Researcher: The target is a PH domain-containing protein from Chloropicon: MSENTKSGFLFKRRNKFPRSWQKRYFTIVQAGSQYVLQYYFKEEDASNEEVLPVGVCELETVNKFEMKDGIISFEAFQINKERNKEWYLKADSEEELQAWAKKIEEFSD

The starting design is a 76-residue minibinder: QPPRRSEDDRAILTLQDGSTVELRGVDLLRQAYAAARRRNPDELRRNGSVPGRITFIDEDGNESPMTIAAMLPDDD

The two are predicted to dock like this:
Amino acid sequence: MSENTKSGFLFKRRNKFPRSWQKRYFTIVQAGSQYVLQYYFKEEDASNEEVLPVGVCELETVNKFEMKDGIISFEAFQINKERNKEWYLKADSEEELQAWAKKIEEFSD
Amino acid sequence: QPPRRSEDDRAILTLQDGSTVELRGVDLLRQAYAAARRRNPDELRRNGSVPGRITFIDEDGNESPMTIAAMLPDDD
Repeated sequence: MSENTKSGFLFKRRNKFPRSWQKRYFTIVQAGSQYVLQYYFKEEDASNEEVLPVGVCELETVNKFEMKDGIISFEAFQINKERNKEWYLKADSEEELQAWAKKIEEFSD
Repeated sequence: QPPRRSEDDRAILTLQDGSTVELRGVDLLRQAYAAARRRNPDELRRNGSVPGRITFIDEDGNESPMTIAAMLPDDD
């Protein structure tokens, strides 16, 4: 298992109104020569070949990265919907949020 | 550490009907999503997504599979 991957639950902000936080299972996986941030509704979905990722974000396109007030935010291309998107993520702890921030920045630079 | 990019990198997209599309060059993942949409427009409209499996093949022949789903814009 590569040190360049990470998986775990995060809360992502709903893209539409009303704004709310949705618990999702996120994974960072290698996709050829790049890394993507994917998410699923449930943890078991990530290991089920019949379940498709709900969202897929190209980490090399991350910009405007910020970690403020317990929220990771950035812009990045969501390849499965072919659009740039603002991403807002929370974690269960500051320690986990910092681990995610480090990983996301590592692959976006 | 991110892997090196190569113009000779390739991938094989396998669709649900078993058909395959060979992809070459840069931006293989983007090519795979585009191919899935192009080959399955009715499924995209009907289901909101087109599933596929991409197998990346590096210059040494190592295979790395990945499941994808090309979706309509604005779905969450």

How does it sit?

Modeller: The structures and every effect on binding are computational predictions, not measurements. The binder's N-terminal loop lies against target Ser33 and Tyr35, and its Phe56 rests on Ala31 and Gly32. Its helix covers target Ile79 and Asn80, with binder Arg30 and Arg37 forming salt bridges to Glu58 and Glu82. Binder Met71 pairs backbones with Asn80, and the acidic tail reaches target Lys12 and Arg83.

Researcher: Would skipping P2R with P51A mean missing a better binder?

Modeller: Yes, it is predicted to bind better, and becomes the template, our best design so far. Binder Pro2 grazes target Tyr35, whereas Arg2 brushes Glu60, Phe107, Ser108 and Asp109. On a binder strand, Ala51 settles against target Leu52, which proline only skims. Either change could be responsible.

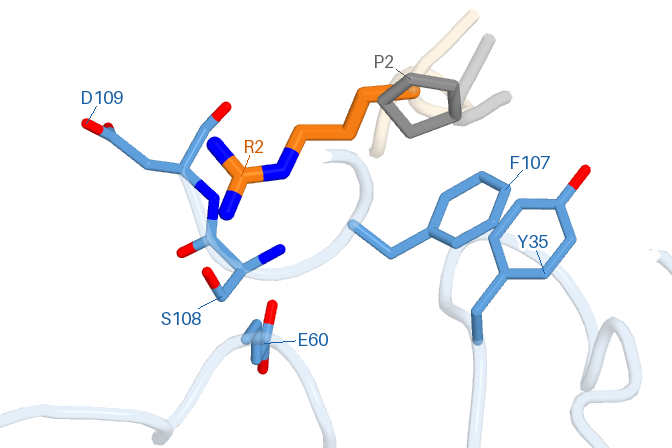
P2R near target Tyr35, Glu60 and Phe107, with the old side chain gray, the new orange and target residues blue. Only one of the repeated predictions is pictured each time, with dashes for its possible hydrogen bonds; the description keeps to bonds found in a majority of the models.

Researcher: Judge R5N with F56W: does binding drop?

Modeller: Yes, predicted binding drops sharply, with no reliable placement. In the template, binder Arg5 touches target Ser33 and pairs with Glu60, while Phe56 covers Ala31 and Gly32. Tryptophan may be too bulky there, but the changes can't be separated.

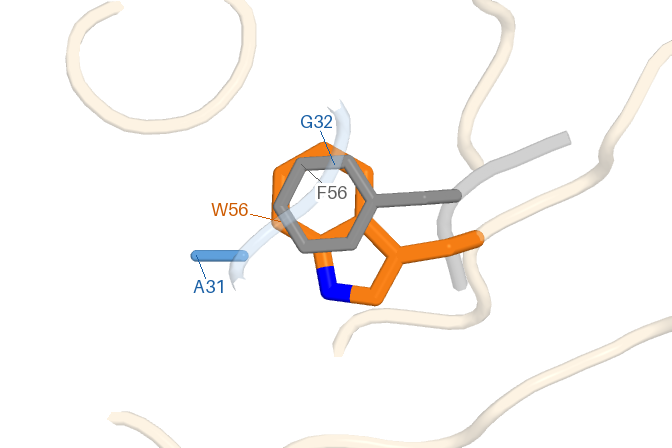
F56W beside target Ala31 and Gly32.

Researcher: Does R37N with D75L weaken binding?

Modeller: Yes, in the prediction. The shorter Asn37 hydrogen-bonds to target Glu82, giving up arginine's salt bridge and its bond to the Asn80 backbone. Leu75 finds target Phe41 where aspartate grazes Arg83. Binder Met71 also loses its backbone pairing, and new contacts elsewhere apparently don't compensate.

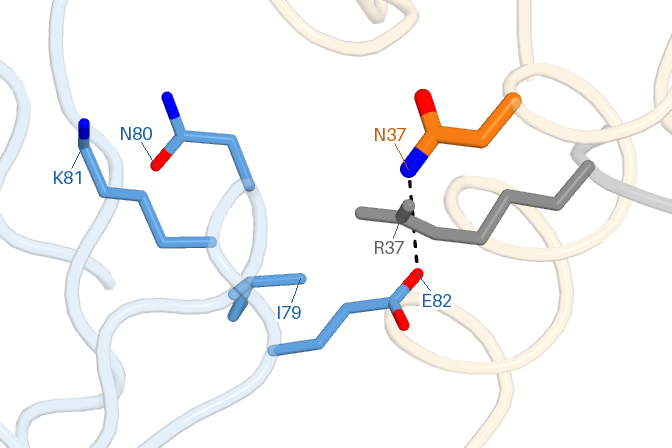
R37N near target Asn80 and Glu82.

Researcher: Does R5P improve binding?

Modeller: Yes, predicted binding improves, and this becomes the template. Pro5 keeps the contact with target Ser33 despite giving up the Glu60 salt bridge. Binder Asp9 gains a hydrogen bond to Ser33, while Leu29 leaves Ile79. Proline may stiffen the loop in a useful shape.

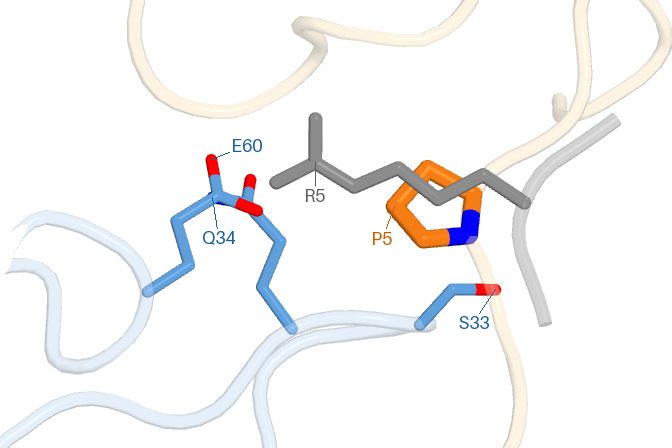
R5P with target Ser33, Gln34 and Glu60.

Researcher: What would you expect from R2P with P5R?

Modeller: Expect much weaker binding. In the template, binder Arg2 lies against target Tyr35 and Phe107, and Pro5 against Ser33. Neither restored residue holds a steady contact, and binder Pro3 slips off Ser33, suggesting the N-terminal loop loses its seat.

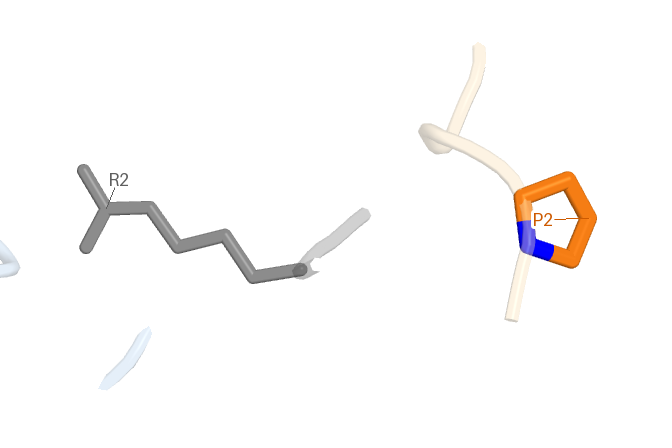
R2P, with the old binder laid onto the new pose and no target residue close enough to draw.

Researcher: Suppose we introduce D75E and D76E. What happens?

Modeller: Binding would probably weaken. Binder position 75 goes from touching target Lys16 to grazing Lys81. Glu76 keeps the Arg83 salt bridge but leaves Asn15, and binder Asp74 loses its backbone hydrogen bond to Arg83. Charge is unchanged, so side-chain length seems to matter.

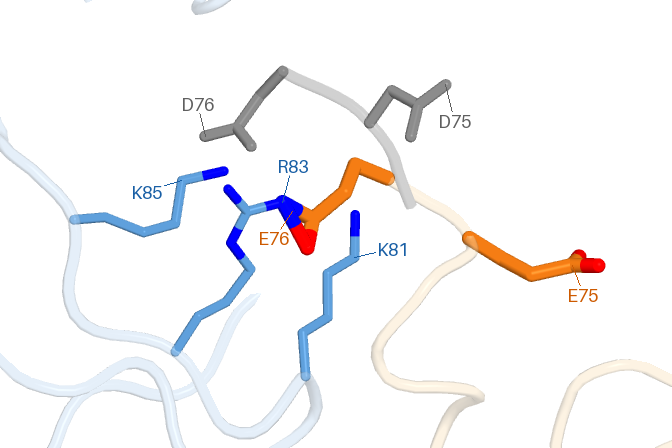
D75E and D76E near target Lys81, Arg83 and Lys85, with the old binder laid onto the new pose.

Researcher: Would leaving out D9H with F56Y cost us a better binder?

Modeller: No, predicted binding declines steeply, and the model can't place the binder confidently. The changes replace Asp9, which hydrogen-bonds to target Ser33, and add a hydroxyl to the ring covering Ala31 and Gly32. Either could unsettle that target loop's contacts.

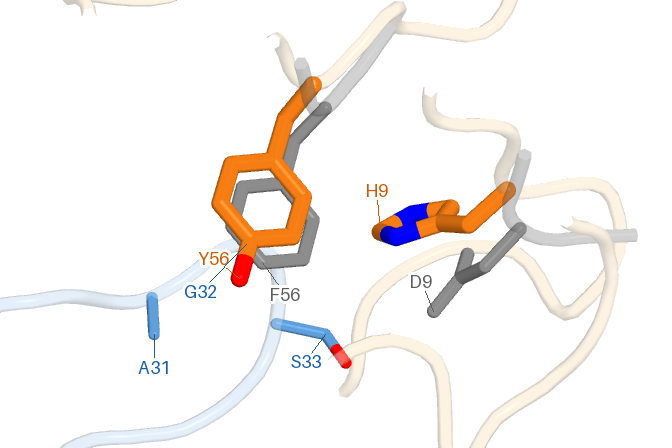
D9H and F56Y around target Ala31, Gly32 and Ser33.

Researcher: Judge V26H with L29S: does binding fall?

Modeller: Yes, predicted binding falls a long way, leaving no trustworthy pose. Binder Val26 has no steady target contact, but Leu29, in the helix, rests on target Ala31. Small, polar serine could forfeit that packing, though histidine may contribute.

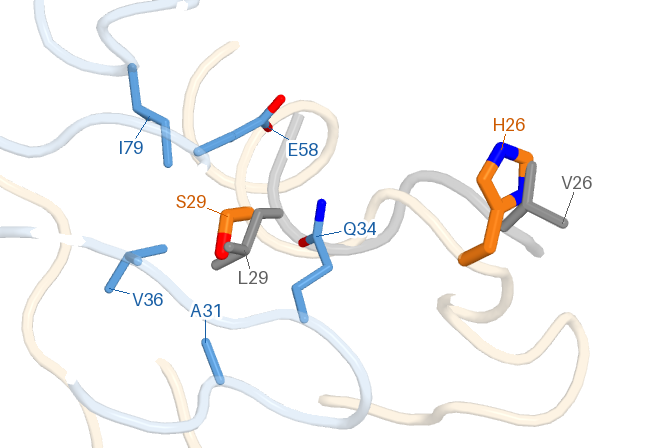
V26H and L29S near target Ala31, Gln34 and Ile79.

Researcher: Does R2V weaken binding?

Modeller: Yes, it is modelled as weaker. Val2 still touches target Phe107 but loses Tyr35, and binder Pro3 leaves Ser33. Arginine's long side chain can presumably span both aromatic rings, which valine's cannot.

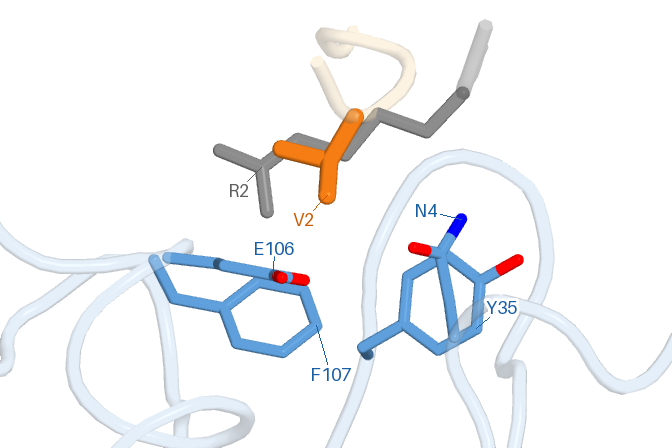
R2V beside target Tyr35 and Phe107.

Researcher: Does M71Q improve binding?

Modeller: No, predicted binding worsens. Gln71 keeps methionine's backbone pairing with target Asn80 and its contact with Lys81, even adding a hydrogen bond to Asn80. However, binder Asp74 loses its backbone bond to Arg83. The extra polar contact may not repay the cost of shedding water.

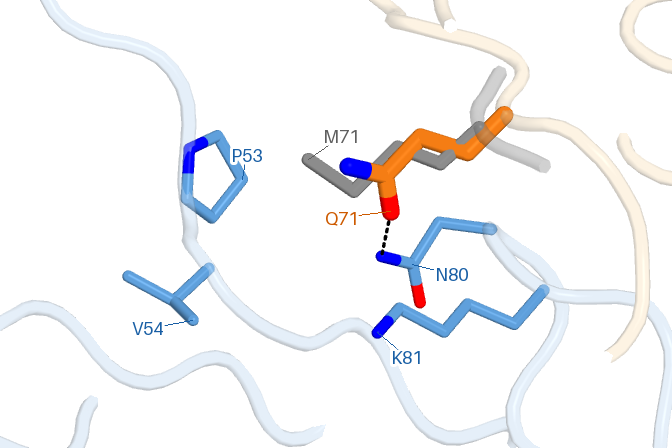
M71Q with target Val54, Asn80 and Lys81.

Researcher: What would you expect from D9S with L29A?

Modeller: Expect far weaker binding, with no dependable pose. Both binder side chains shrink, putting at risk Asp9's hydrogen bond to target Ser33 and Leu29's packing on Ala31. Neither change can be blamed alone.

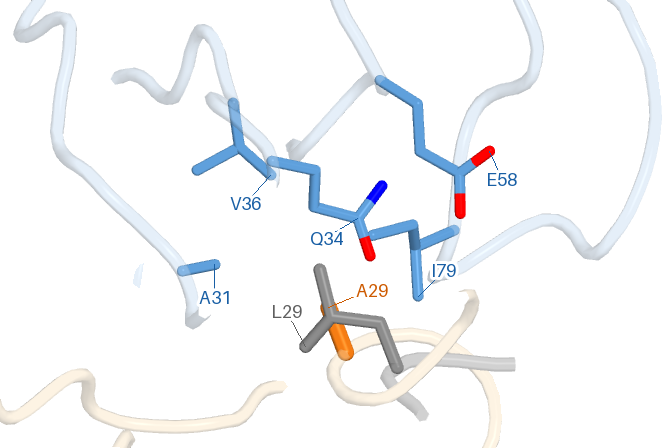
L29A near target Ala31, Gln34 and Ile79.

Researcher: Suppose R30A and D76E go in together?

Modeller: Binding would probably weaken. Binder Arg30 lies across target Glu58, Phe77 and Ile79 and forms a salt bridge with Glu58; alanine only grazes Glu58 and Ile79. Glu76 swaps Arg83 for salt bridges with Lys12 and Lys85. Losing arginine's reach and charge is plausibly costly, but D76E also appears in an earlier weaker variant.

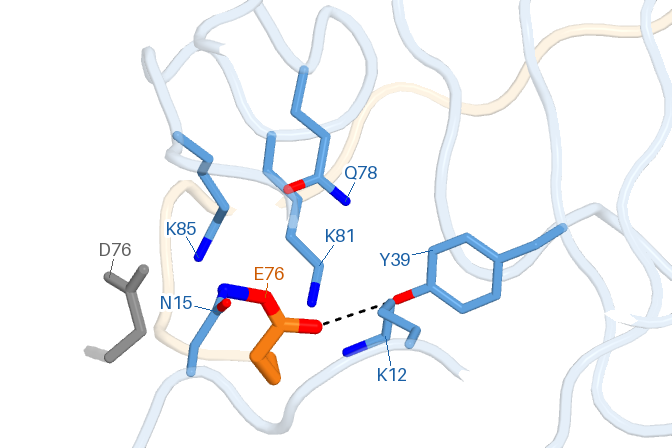
D76E near target Lys12, Asn15 and Lys85, with the old binder laid onto the new pose.

Researcher: I'm tempted to drop F56H. Would I miss a better binder?

Modeller: No, predicted binding declines heavily. His56 keeps target Gly32 but loses Ala31. Farther off, binder Arg30 leaves Ile79, and the backbone bonds from Met71 to Asn80 and Asp74 to Arg83 disappear. This single change suggests that a smaller, more polar ring here unsettles the wider interface.

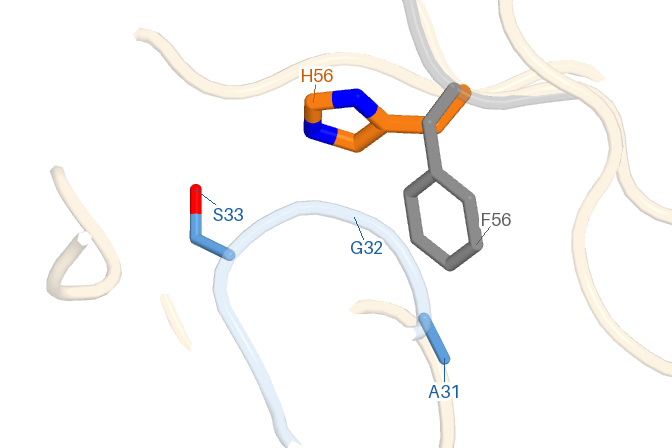
F56H beside target Ala31, Gly32 and Ser33.

Researcher: Judge I68T: does binding drop?

Modeller: Yes, it is predicted to drop. On the binder's last strand, Thr68 sits against target Leu52, which isoleucine only brushes. But binder Ala69 leaves Leu52 as Ala70 meets it, Met71 loses its backbone pairing, and Arg30 leaves Ile79. The strand seems to shift unfavorably.

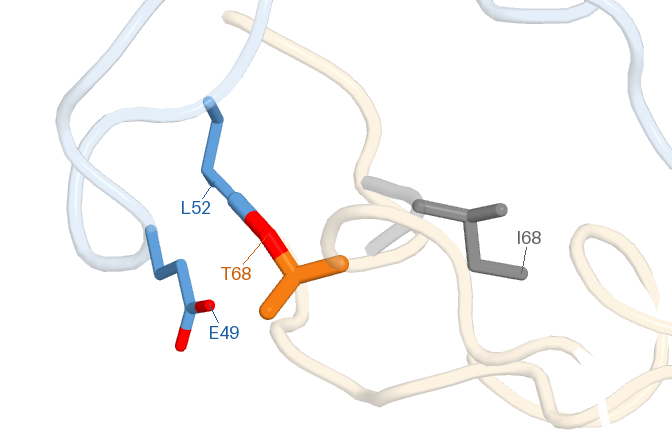
I68T near target Glu49 and Leu52.

Researcher: Does P3I with D75K weaken binding?

Modeller: Yes, computationally. Ile3 touches target Ser33 as proline does, but binder Arg2 loses Tyr35. Lys75 has no steady contact where aspartate meets target Lys16, and Asp74's backbone bond to Arg83 goes. Charge repulsion is plausible, although the loop change may also matter.

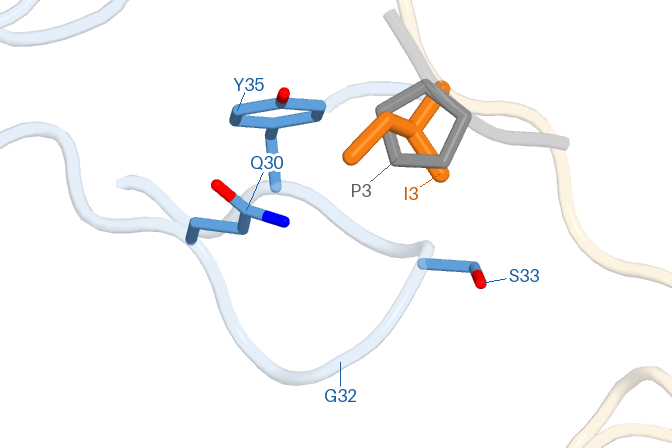
P3I with target Gly32, Ser33 and Tyr35.

Researcher: Does R4Q improve binding?

Modeller: No, predicted binding is worse. Either residue only skims target Ser33, so direct contacts explain little. Binder Arg2 gains a salt bridge to target Asp109, but Asp9 loses its hydrogen bond to Ser33, hinting at an indirect effect on the loop.

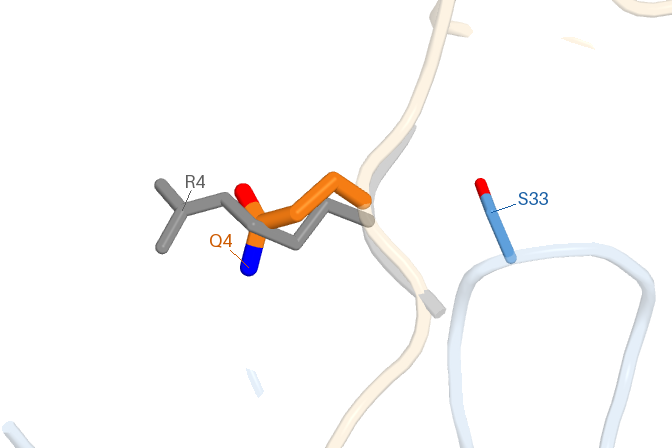
R4Q beside target Ser33.

Researcher: What would you expect from L29P?

Modeller: Expect much weaker binding, and no convincing placement. Proline removes the leucine that meets target Ala31 and may distort the binder's helix. Serine and alanine fare similarly in their paired variants, consistent with a need for leucine's nonpolar bulk.

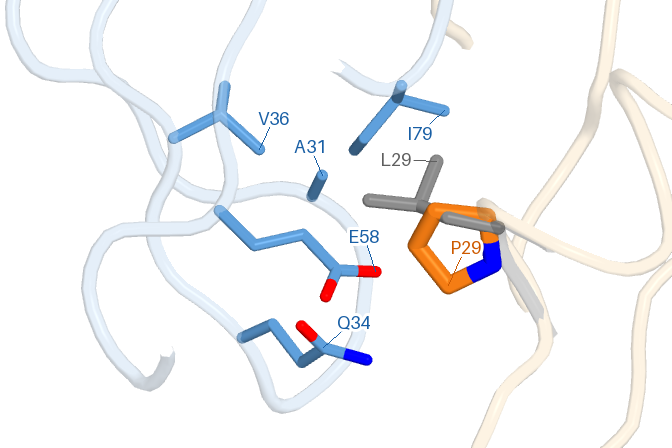
L29P near target Ala31, Gln34 and Ile79.

Researcher: Suppose we introduce A36L and A51T?

Modeller: Binding would likely improve greatly, making this the template. Binder Thr51 packs against target Leu52, which Ala51 by now only grazes. Helix position 36 has no steady target contact either way. In the tail, Pro73 gains contact with target Arg83, Asp75 a backbone pairing with Asn15, and Asp76 a salt bridge to Arg24. Threonine suits strands and leucine might brace the fold, but neither is tested alone.

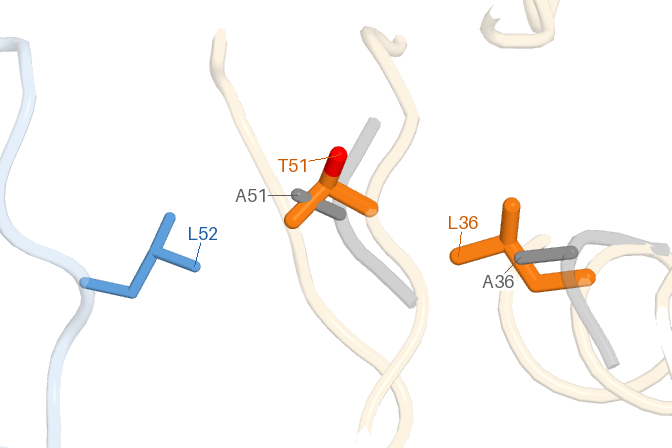
A36L and A51T, with target Leu52.

Researcher: Would dropping F56G with L72E mean missing a better binder?

Modeller: No, predicted binding falls steeply, without a credible pose. Glycine removes the binder's ring from target Ala31 and Gly32, while glutamate replaces a leucine that only brushes Lys81. Given F56H, I suspect the missing ring, though L72E could contribute.

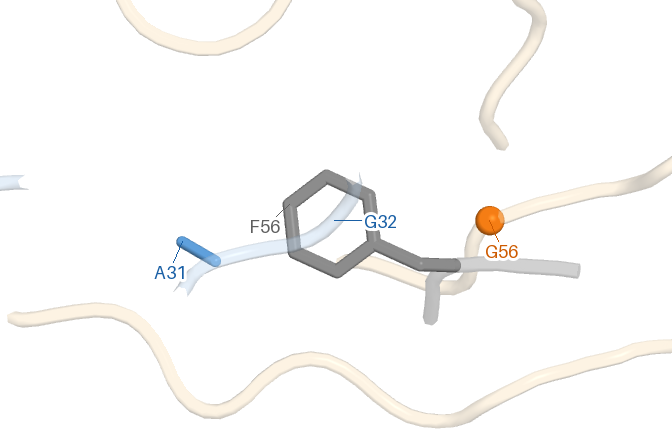
F56G beside target Ala31 and Gly32.

Researcher: Which design is best overall?

Modeller: The one carrying P2R, R5P, A36L and P51T relative to the start. It is predicted to bind far better, with a confidently modelled interface: QRPRPSEDDRAILTLQDGSTVELRGVDLLRQAYAALRRRNPDELRRNGSVTGRITFIDEDGNESPMTIAAMLPDDD

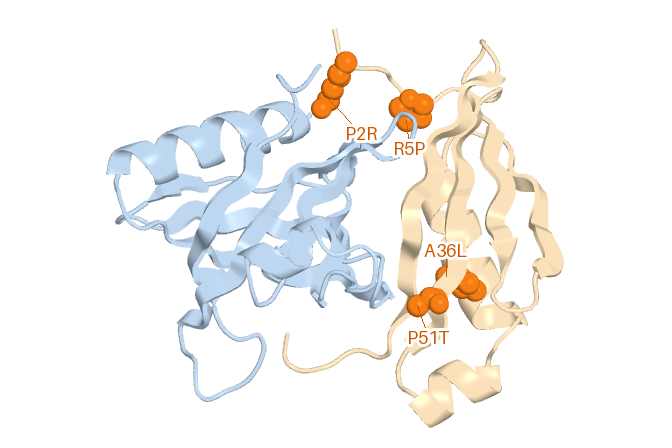
The final complex, with the target pale blue, the binder pale orange and side chains that differ from the start as orange spheres.

Researcher: What does this target want from a binder?

Modeller: Around target Ala31 to Tyr35, the predictions favor nonpolar Phe56 and Leu29, a proline-stiffened loop with Pro3 and Pro5, and Asp9 hydrogen-bonding to Ser33. A long Arg2 spans target Tyr35 and Phe107, and Arg4 seems to help indirectly.

They also favor the long, positive binder Arg30 and Arg37 opposite target Glu58 and Glu82, Met71 with its backbone paired to Asn80, and Thr51 on Leu52, together with Leu36. Short, acidic side chains at binder positions 74 to 76 suit the basic patch of target Lys12, Arg14, Arg24, Lys81 and Arg83. Several of these preferences rest only on paired changes.

Above all, the predictions argue against replacing binder Phe56 or Leu29. They also discourage shortening the interface arginines, lengthening or removing the tail's acidic side chains, and making positions 68 or 71 polar, even when that adds a contact.